User: How does a nanobody grip a patch of beta sheet where greasy side chains lie among charged ones? My target is the UPF0235 protein GX298_08445 from Planctomycetota.

Target sequence: MSKRADKTADTSEVSPVPFARFTVKVVPGSSRTQCCGVHDGMMRIRLAAPPEKGKANKALIAYLAGLLSVKKNAVRILSGQAAPIKQIVVEGLDDATVTACLDRATS

Starting nanobody: EVQLVESGGGQVETGGSLRLSCQASGSTSSILLTAWFRQRPGKEREFVATIFTVDDRTTYGSSVKGRFTISRDNAKSTVYLQMNSLKPEDTAVYYCYADLLRSRSWGQGTQVTVSS

Co-folded model of the target and the binder:
């Protein structure tokens, strides 16, 4: 029996890397850190930290590490250290696992 | 867009060494990470090693850890895979891979053959 052929039709596009990479857009100035849903292919995250001196980046890494149940050093910002749009890598998880966890965390 | 060209493959005896090169051209400043994969006869592509552009941190597949080393020469836009203590099971086509902000790129592959 055919399943959802259009969602699984091209397995050559799947990258079998031992890590997940995704895009986050950070919205500072929140009293509580939370995932706010995906818009334009980016997970929007409100951070409970000021955006200065790397405090927001450290808070983001700690939040994602806790959410995904990985060590902080498994989470890295690959680009966008000084920008609201950031490329994140998480070692030890695949894209599907991260997507599922982030979707469950979305309020 | 980035184009990747592998070189350095060939035939080598068990216990020998080879150094693969992956030269990148195009929008190379957009590369977030570079990796090596390999495809052994009759098997799916498998991860070998990666290097991250931001901090040069490296990660290896368990079957190659301790024997293979990935490194980068930013000035030449080239990533290397030094393969030591080669075994017949290392025989494969080795592919270079680059992950960019909005795209992924693969090289054409280079054959490595390890004879007993």
């Amino acid at each position: 029996m055919s399943k959802r052929a259009d969602k699984t039709a091209d397995t050559s596009e799947v990258s079998p890397v031992p890590f997940a990479r995704f895009t986050v857009k950070v919205v500072p100035g929140s009293s509580r850190t939370q995932c706010c849903g995906v818009h334009d292919g980016m997970m929007r995250i409100r951070l409970a930290a000021p955006p200065e001196k790397g405090k927001a980046n450290k808070a983001l890494i700690a939040y994602l590490a806790g959410l995904l149940s990985v060590k902080k050093n498994a989470v890295r910002i690959l680009s966008g250290q000084a920008a609201p749009i950031k490329q994140i890598v998480v070692e030890g998880l695949d894209d599907a696992t991260v997507t599922a966890c982030l979707d469950r965390a979305t309020s | 867009e980035v184009q990747l060209v592998e070189s350095g493959g060939g035939q080598v005896e068990t216990g020998g060494s080879l150094r693969l090169s992956c030269q990148a051209s195009g929008s190379t400043s957009s590369i977030l990470l570079t990796a090596w994969f390999r495809q052994r006869p009759g098997k799916e592509r498998e991860f070998v090693a990666t290097i991250f552009t931001v901090d040069d941190r490296t990660t290896y597949g368990s079957s190659v850890k301790g024997r293979f080393t990935i490194s980068r020469d930013n000035a030449k836009s080239t990533v290397y895979l030094q393969m030591n203590s080669l075994k017949p099971e290392d025989t494969a086509v080795y592919y270079c891979y680059a992950d960019l902000l909005r795209s992924r790129s693969w090289g054409q592959g280079t054959q490595v053959t390890v004879s007993s």

Reply: It has to cover the nonpolar surface without stranding nearby charges away from water. The target's F19, L78 and V89 sit on strands alongside R21, R76 and E91. Numbering runs sequentially along each chain, with no antibody scheme. All structures and binding outcomes here are computer predictions, not measurements.

User: The first step is F52Y, in the binder's CDR2. Verdict?

Reply: Detrimental, by prediction. F52 rests against the target's F19, L78 and V89, while the tyrosine version cannot be placed reliably. Its added hydroxyl may be hard to accommodate in this particular setting.

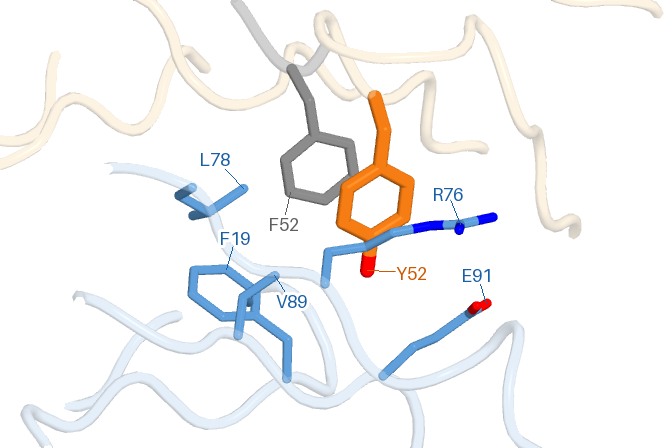
F52Y near the target's F19, L78 and V89, with the old side chain gray, the new one orange and target residues blue. Throughout, dashed lines are the polar contacts of just the one model drawn; some don't hold up in repeat predictions, and the text doesn't count them.

User: Does D55K, also in CDR2, reduce affinity?

Reply: Yes, it is predicted to. D55 forms a salt bridge with the target's R76, and with lysine the binding position becomes uncertain. Putting a positive charge beside an arginine plausibly turns attraction into repulsion.

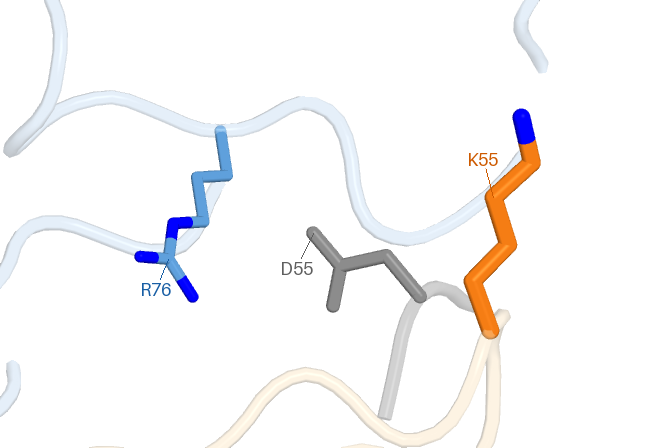
D55K beside the target's R76.

User: What verdict would you give L100A, in CDR3?

Reply: Favourable; predicted binding rises greatly, making this the current lead. L100 hydrogen-bonds to the target's R21 through its backbone, whereas alanine only grazes R21, and the binder's F47 gains contact with the target's V17. That hardly explains so large a gain, though shedding bulk may let the loop settle.

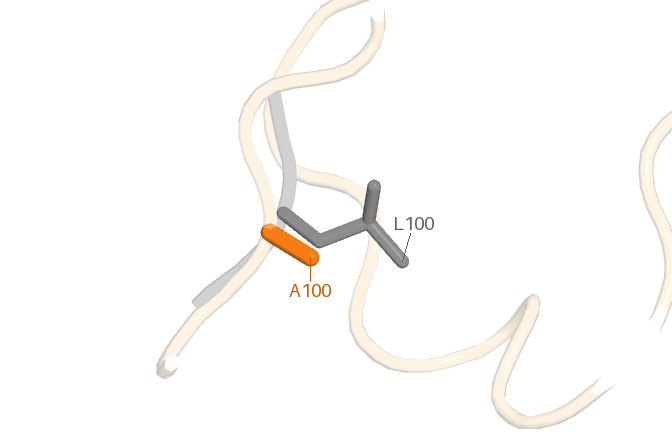
L100A, with no target residue close enough to draw.

User: Verdict on T59W/L101I/R102Y?

Reply: Beneficial in the prediction, and all three carry forward. In CDR2, T59 has no lasting contact, but tryptophan reaches the target's F19 and E91 and hydrogen-bonds to the latter. In CDR3, I101 leans on the target's Q87 as leucine does, position 102 stays off the interface, and Y97 picks up the target's V17. The tryptophan looks important, but this step cannot divide the credit.

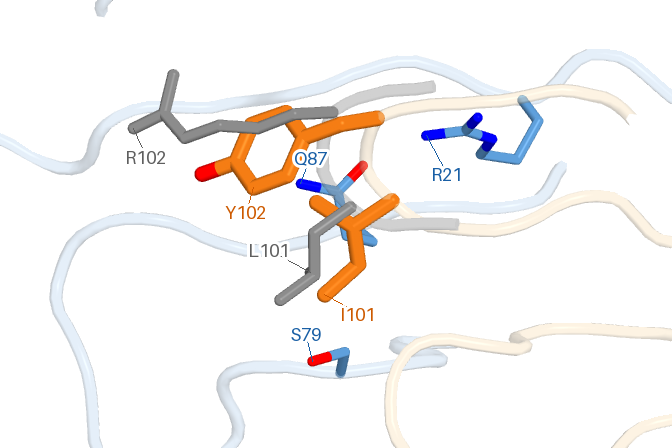
L101I and R102Y with the target's R21, S79 and Q87.

User: Does V54A/A100Q/I101E reduce affinity?

Reply: Yes, predicted affinity falls sharply. Shrinking V54 in CDR2 nearly removes its contact with the target's L78. Q100 keeps the backbone bond to the target's R21 that A100 makes in the current lead, E101 still meets Q87, and the binder's W59 gains the target's P18. Lost nonpolar cover, renewed bulk or the new charge could each be responsible.

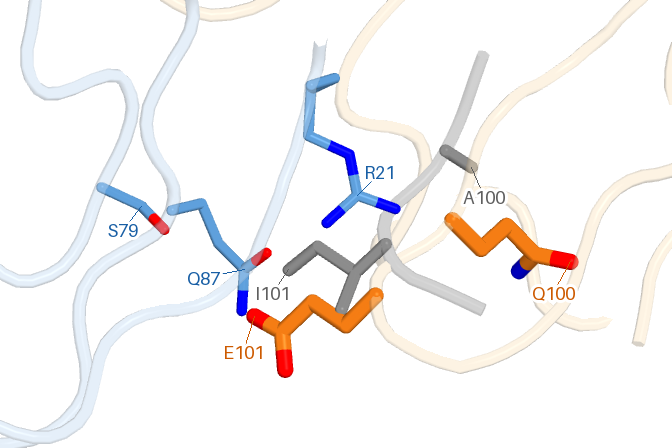
I101E and A100Q near the target's R21, S79 and Q87.

User: What verdict would you give F52L/R57D/R104N?

Reply: Unfavourable; predicted binding drops steeply, and no dependable arrangement emerges. Position 52 loses the ring that covers the target's F19, R76, L78 and V89. R57 in CDR2 and R104 in CDR3 give up the positive charges that pair with the target's E91 and E13, respectively. The damage cannot be pinned on one change.

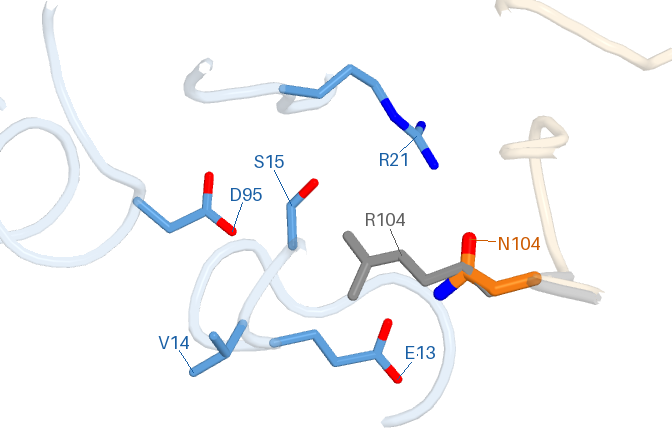
R104N, overlaid on the earlier design's pose, near the target's E13, S15, R21 and D95.

User: Verdict on F52Y, now made in the current lead?

Reply: Strongly detrimental, as modelled. Tyrosine keeps the target's L78 and V89 and hydrogen-bonds to E91, but leaves F19 and R76. The binder shifts: its F37 trades the target's P16 for F19, T50 loses F19, and D55 loses its salt bridge to R76. Here the new bond apparently fails to pay for the rearrangement.

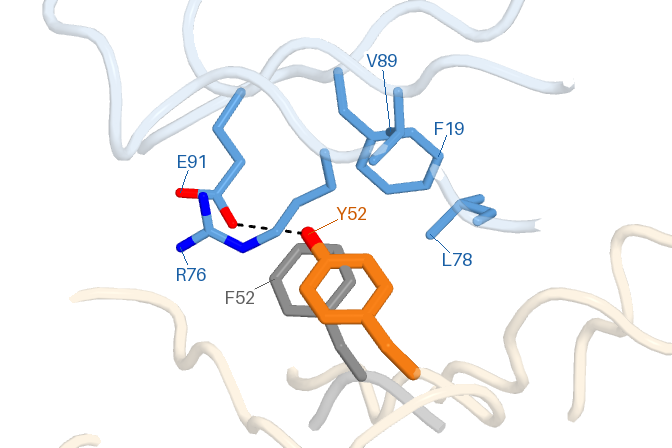
F52Y among the target's F19, R76, L78, V89 and E91.

User: Does R57Y reduce affinity?

Reply: Yes, according to the prediction. R57 sits uncomfortably close to the target's like-charged R76, but it also bonds to the N73 backbone and pairs with E91. Tyrosine keeps only the contact with R76, and as the binder moves, its R104 leaves the target's S15. Relieving the repulsion seems not to cover those losses.

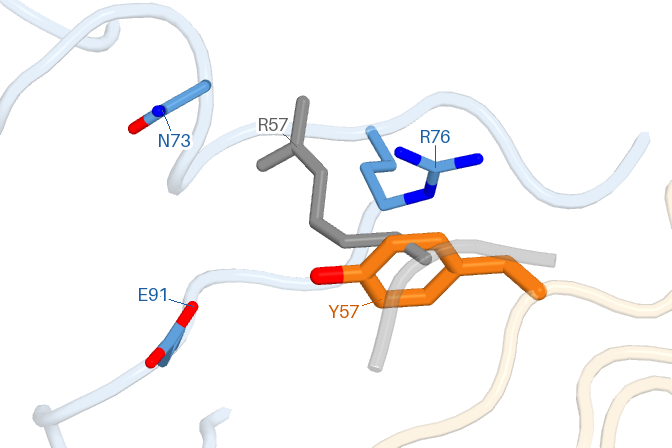
R57Y with the target's N73, R76 and E91.

User: What verdict would you give F52Y/R57Y/R104K?

Reply: Favourable; predicted binding goes up, and this becomes the current lead. Y52 lies against the target's R76, L78 and V89 and hydrogen-bonds to E91, while Y57 also rests on R76. K104 drops arginine's contacts with the target's E13 and S15 and remains near R21. The binder repositions, bringing F47 and Y97 onto the target's F19 and W59 onto P18, while losing the F37 contact with P16, the T50 contact with F19 and the D55 salt bridge.

User: How can that be, when each tyrosine loses alone?

Reply: Perhaps removing R57 frees the target's E91 to accept the Y52 hydroxyl. That is an inference, and R104K may contribute too.

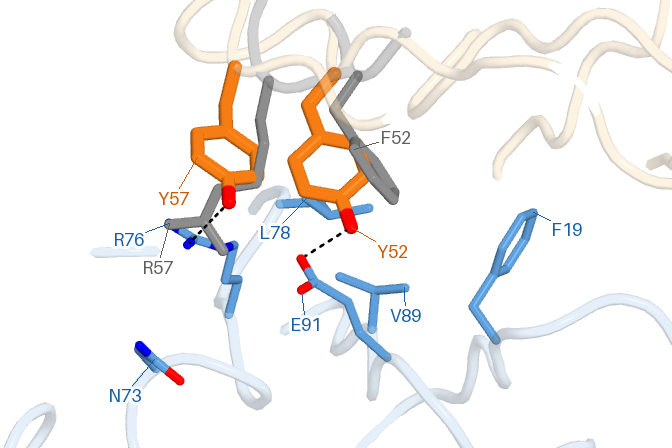
F52Y and R57Y around the target's F19, R76, L78, V89 and E91.

User: Verdict on Y52S/V54L/D99E?

Reply: Heavily detrimental in the model, which finds no trustworthy placement. Serine cannot span the surface Y52 covers, leucine adds bulk where V54 meets the target's L78, and glutamate lengthens the CDR3 side chain that pairs with the target's R21. Losing the ring is a likely cause, though not an isolated one.

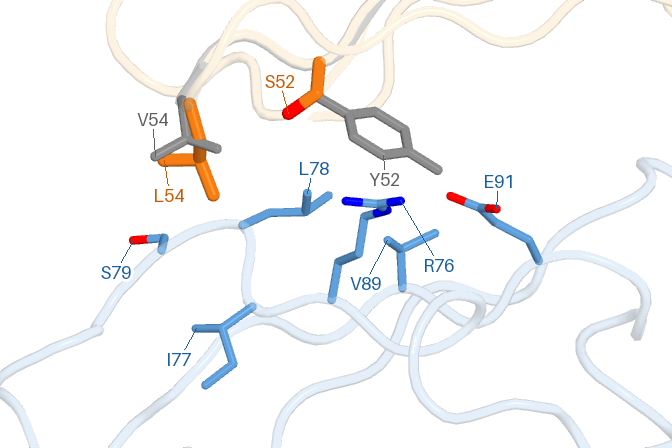
Y52S and V54L, overlaid on the earlier design's pose, near the target's R76, L78, V89 and E91.

User: Does I101P reduce affinity?

Reply: No, predicted affinity stays about level, and the current lead keeps isoleucine. Proline preserves both the backbone bond to the target's R21 and the contact with Q87, and the binder's D55 regains its bridge to R76. This spot seems undemanding about the shape of a nonpolar side chain.

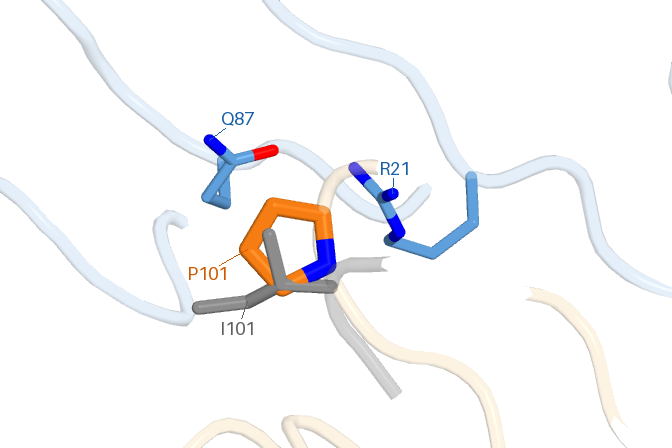
I101P beside the target's R21 and Q87.

User: What verdict would you give W59T?

Reply: Unfavourable; modelled binding goes down. Tryptophan stretches across the target's P18, F19 and E91, whereas threonine just brushes E91. The binder's D55 recovers its salt bridge without rescuing the design. This single reversal suggests the large ring earns its place.

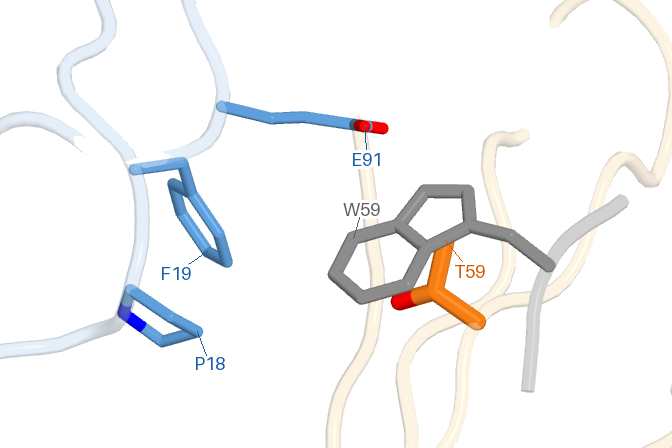
W59T with the target's P18, F19 and E91.

User: Verdict on T53D/Y57K/W59T?

Reply: Detrimental, by a wide predicted margin. T59 again gives up the tryptophan's coverage, and CDR2 position 53 makes no lasting contact before or after. K57 pairs with the target's E91 but puts positive charge back beside R76, while the binder's D55 bridge returns. The fall exceeds that of W59T alone, so one or both of the other changes probably hurt.

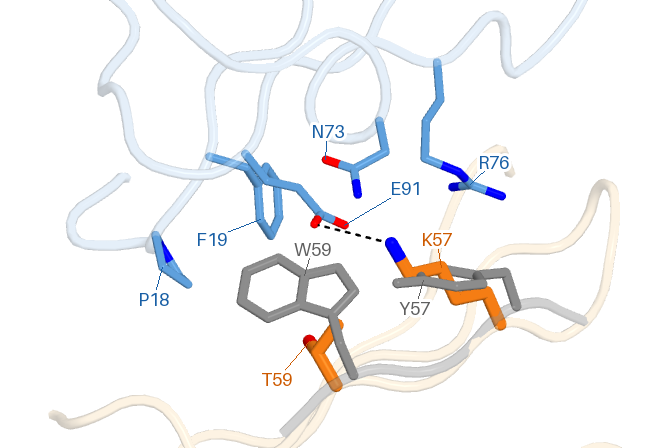
Y57K and W59T near the target's P18, F19, R76 and E91.

User: Does L33I, in CDR1, reduce affinity?

Reply: No, it raises predicted affinity and joins the current lead. Leucine touches only the target's F19, while isoleucine also reaches R21, L78 and V89. The binder shifts, and its F47 lets go of F19. The two side chains are isomers, so branching nearer the backbone presumably fits this nonpolar patch better.

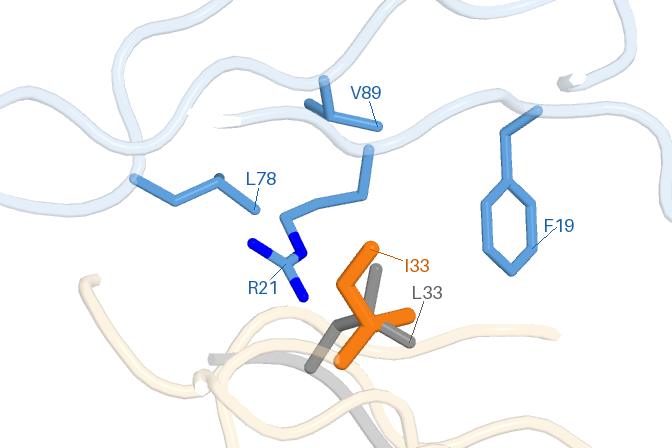
L33I among the target's F19, R21, L78 and V89.

User: What verdict would you give I33T/Y52E/D99Y?

Reply: Unfavourable; predicted binding plunges, leaving the docking uncertain. Threonine brings polarity to the patch I33 covers, glutamate replaces a ring with negative charge near the target's E91, and Y99 cannot form the salt bridge to the target's R21. Any of these could be costly.

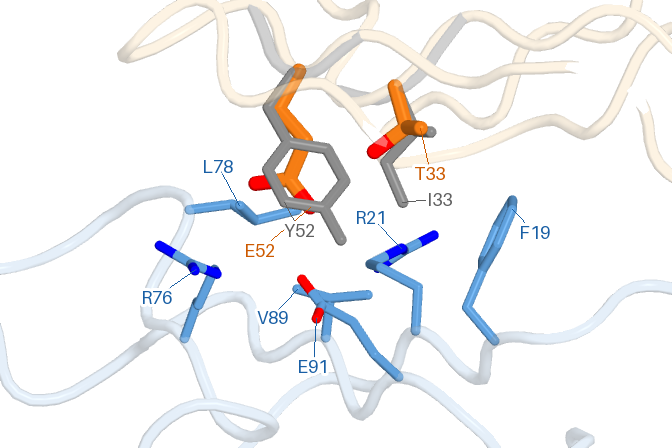
Y52E and I33T, overlaid on the earlier design's pose, near the target's F19, R21, L78, V89 and E91.

User: Verdict on W59L?

Reply: Detrimental, the model indicates. Leucine retains the target's E91 but not P18 or F19. The binder moves, its I33 losing the target's V89 and its F37 losing P18. Being greasy seems insufficient here without tryptophan's broad surface.

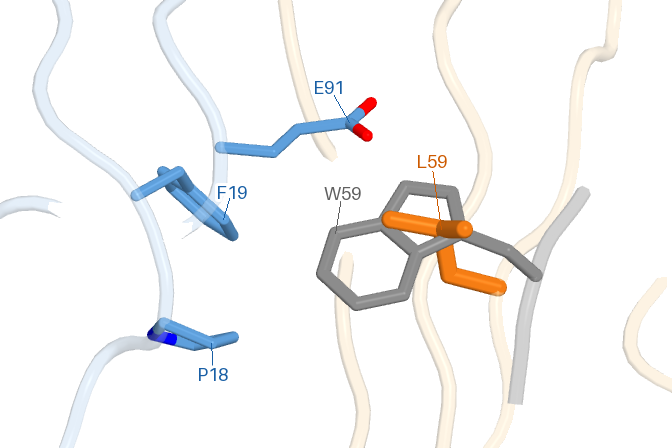
W59L beside the target's P18, F19 and E91.

User: Does Y52D reduce affinity?

Reply: Yes, severely in the prediction, and the complex has no convincing geometry. Aspartate is too short to replace the ring over the target's R76, L78 and V89, and it offers negative charge where the hydroxyl bonds to E91. Both probably count against it.

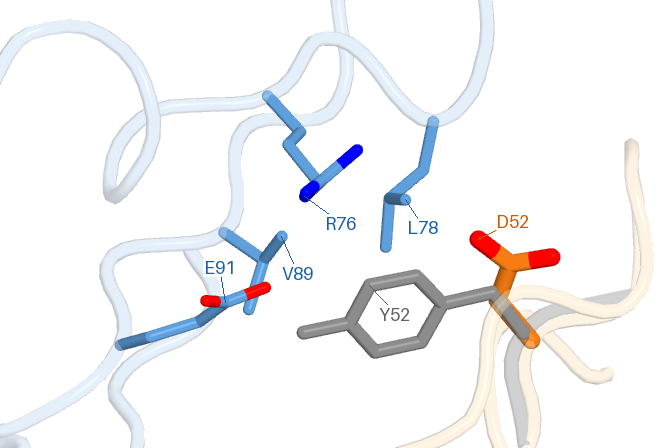
Y52D, overlaid on the earlier design's pose, near the target's R76, L78, V89 and E91.

User: What verdict would you give A100M?

Reply: Unfavourable; expected binding declines. Both residues make the same backbone bond to the target's R21, so contacts do not explain it. Since leucine also trails alanine, a small side chain may suit this loop.

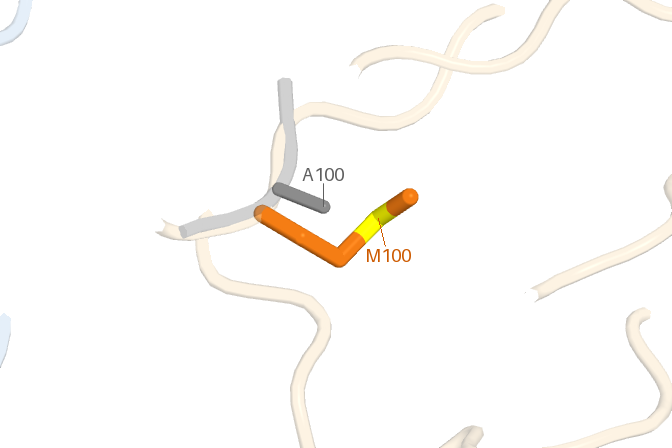
A100M, with no target residue near enough to show.

User: Which design comes out best overall?

Reply: The one carrying L33I/F52Y/R57Y/T59W/L100A/L101I/R102Y/R104K. It is predicted to bind far better than the start, with a confidently modelled interface.

Final nanobody: EVQLVESGGGQVETGGSLRLSCQASGSTSSILITAWFRQRPGKEREFVATIYTVDDYTWYGSSVKGRFTISRDNAKSTVYLQMNSLKPEDTAVYYCYADAIYSKSWGQGTQVTVSS

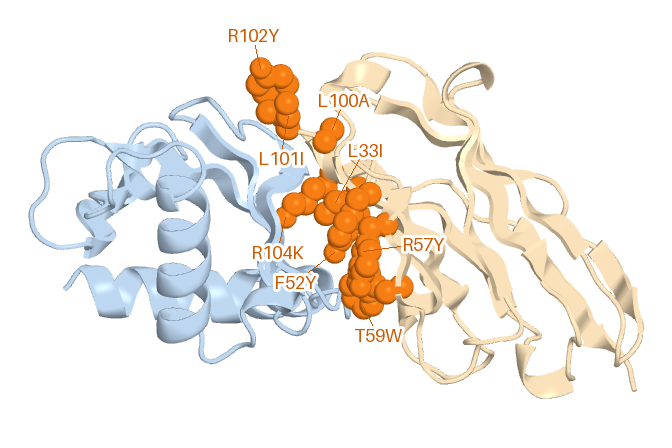
The final complex, with the target pale blue, the binder pale orange and the side chains that differ from the start as orange spheres.

User: So what does this target want from a binder?

Reply: The predictions favour close nonpolar cover over the target's F19, L78 and V89, with polar partners around the rim. On the binder, that means isoleucine at 33, an aromatic ring at 52 and tryptophan at 59, which extends to the target's P18. Tyrosine at 52 bonds to the target's E91, but is favoured only in combination with Y57, against the target's R76, and K104, which ends up paired with the target's D95.

The binder's L32 and V54 flank the target's L78, and D99 supplies a salt bridge to R21, though none is tested alone. Position 100 does best small, bonding through its backbone, and 101 accepts isoleucine or proline.

The predictions disfavour small or acidic residues at 52, threonine or leucine at 59, bulk at 100 and, in the starting design, lysine at 55. They also caution against judging a change by one added bond, since its value can depend on its neighbours.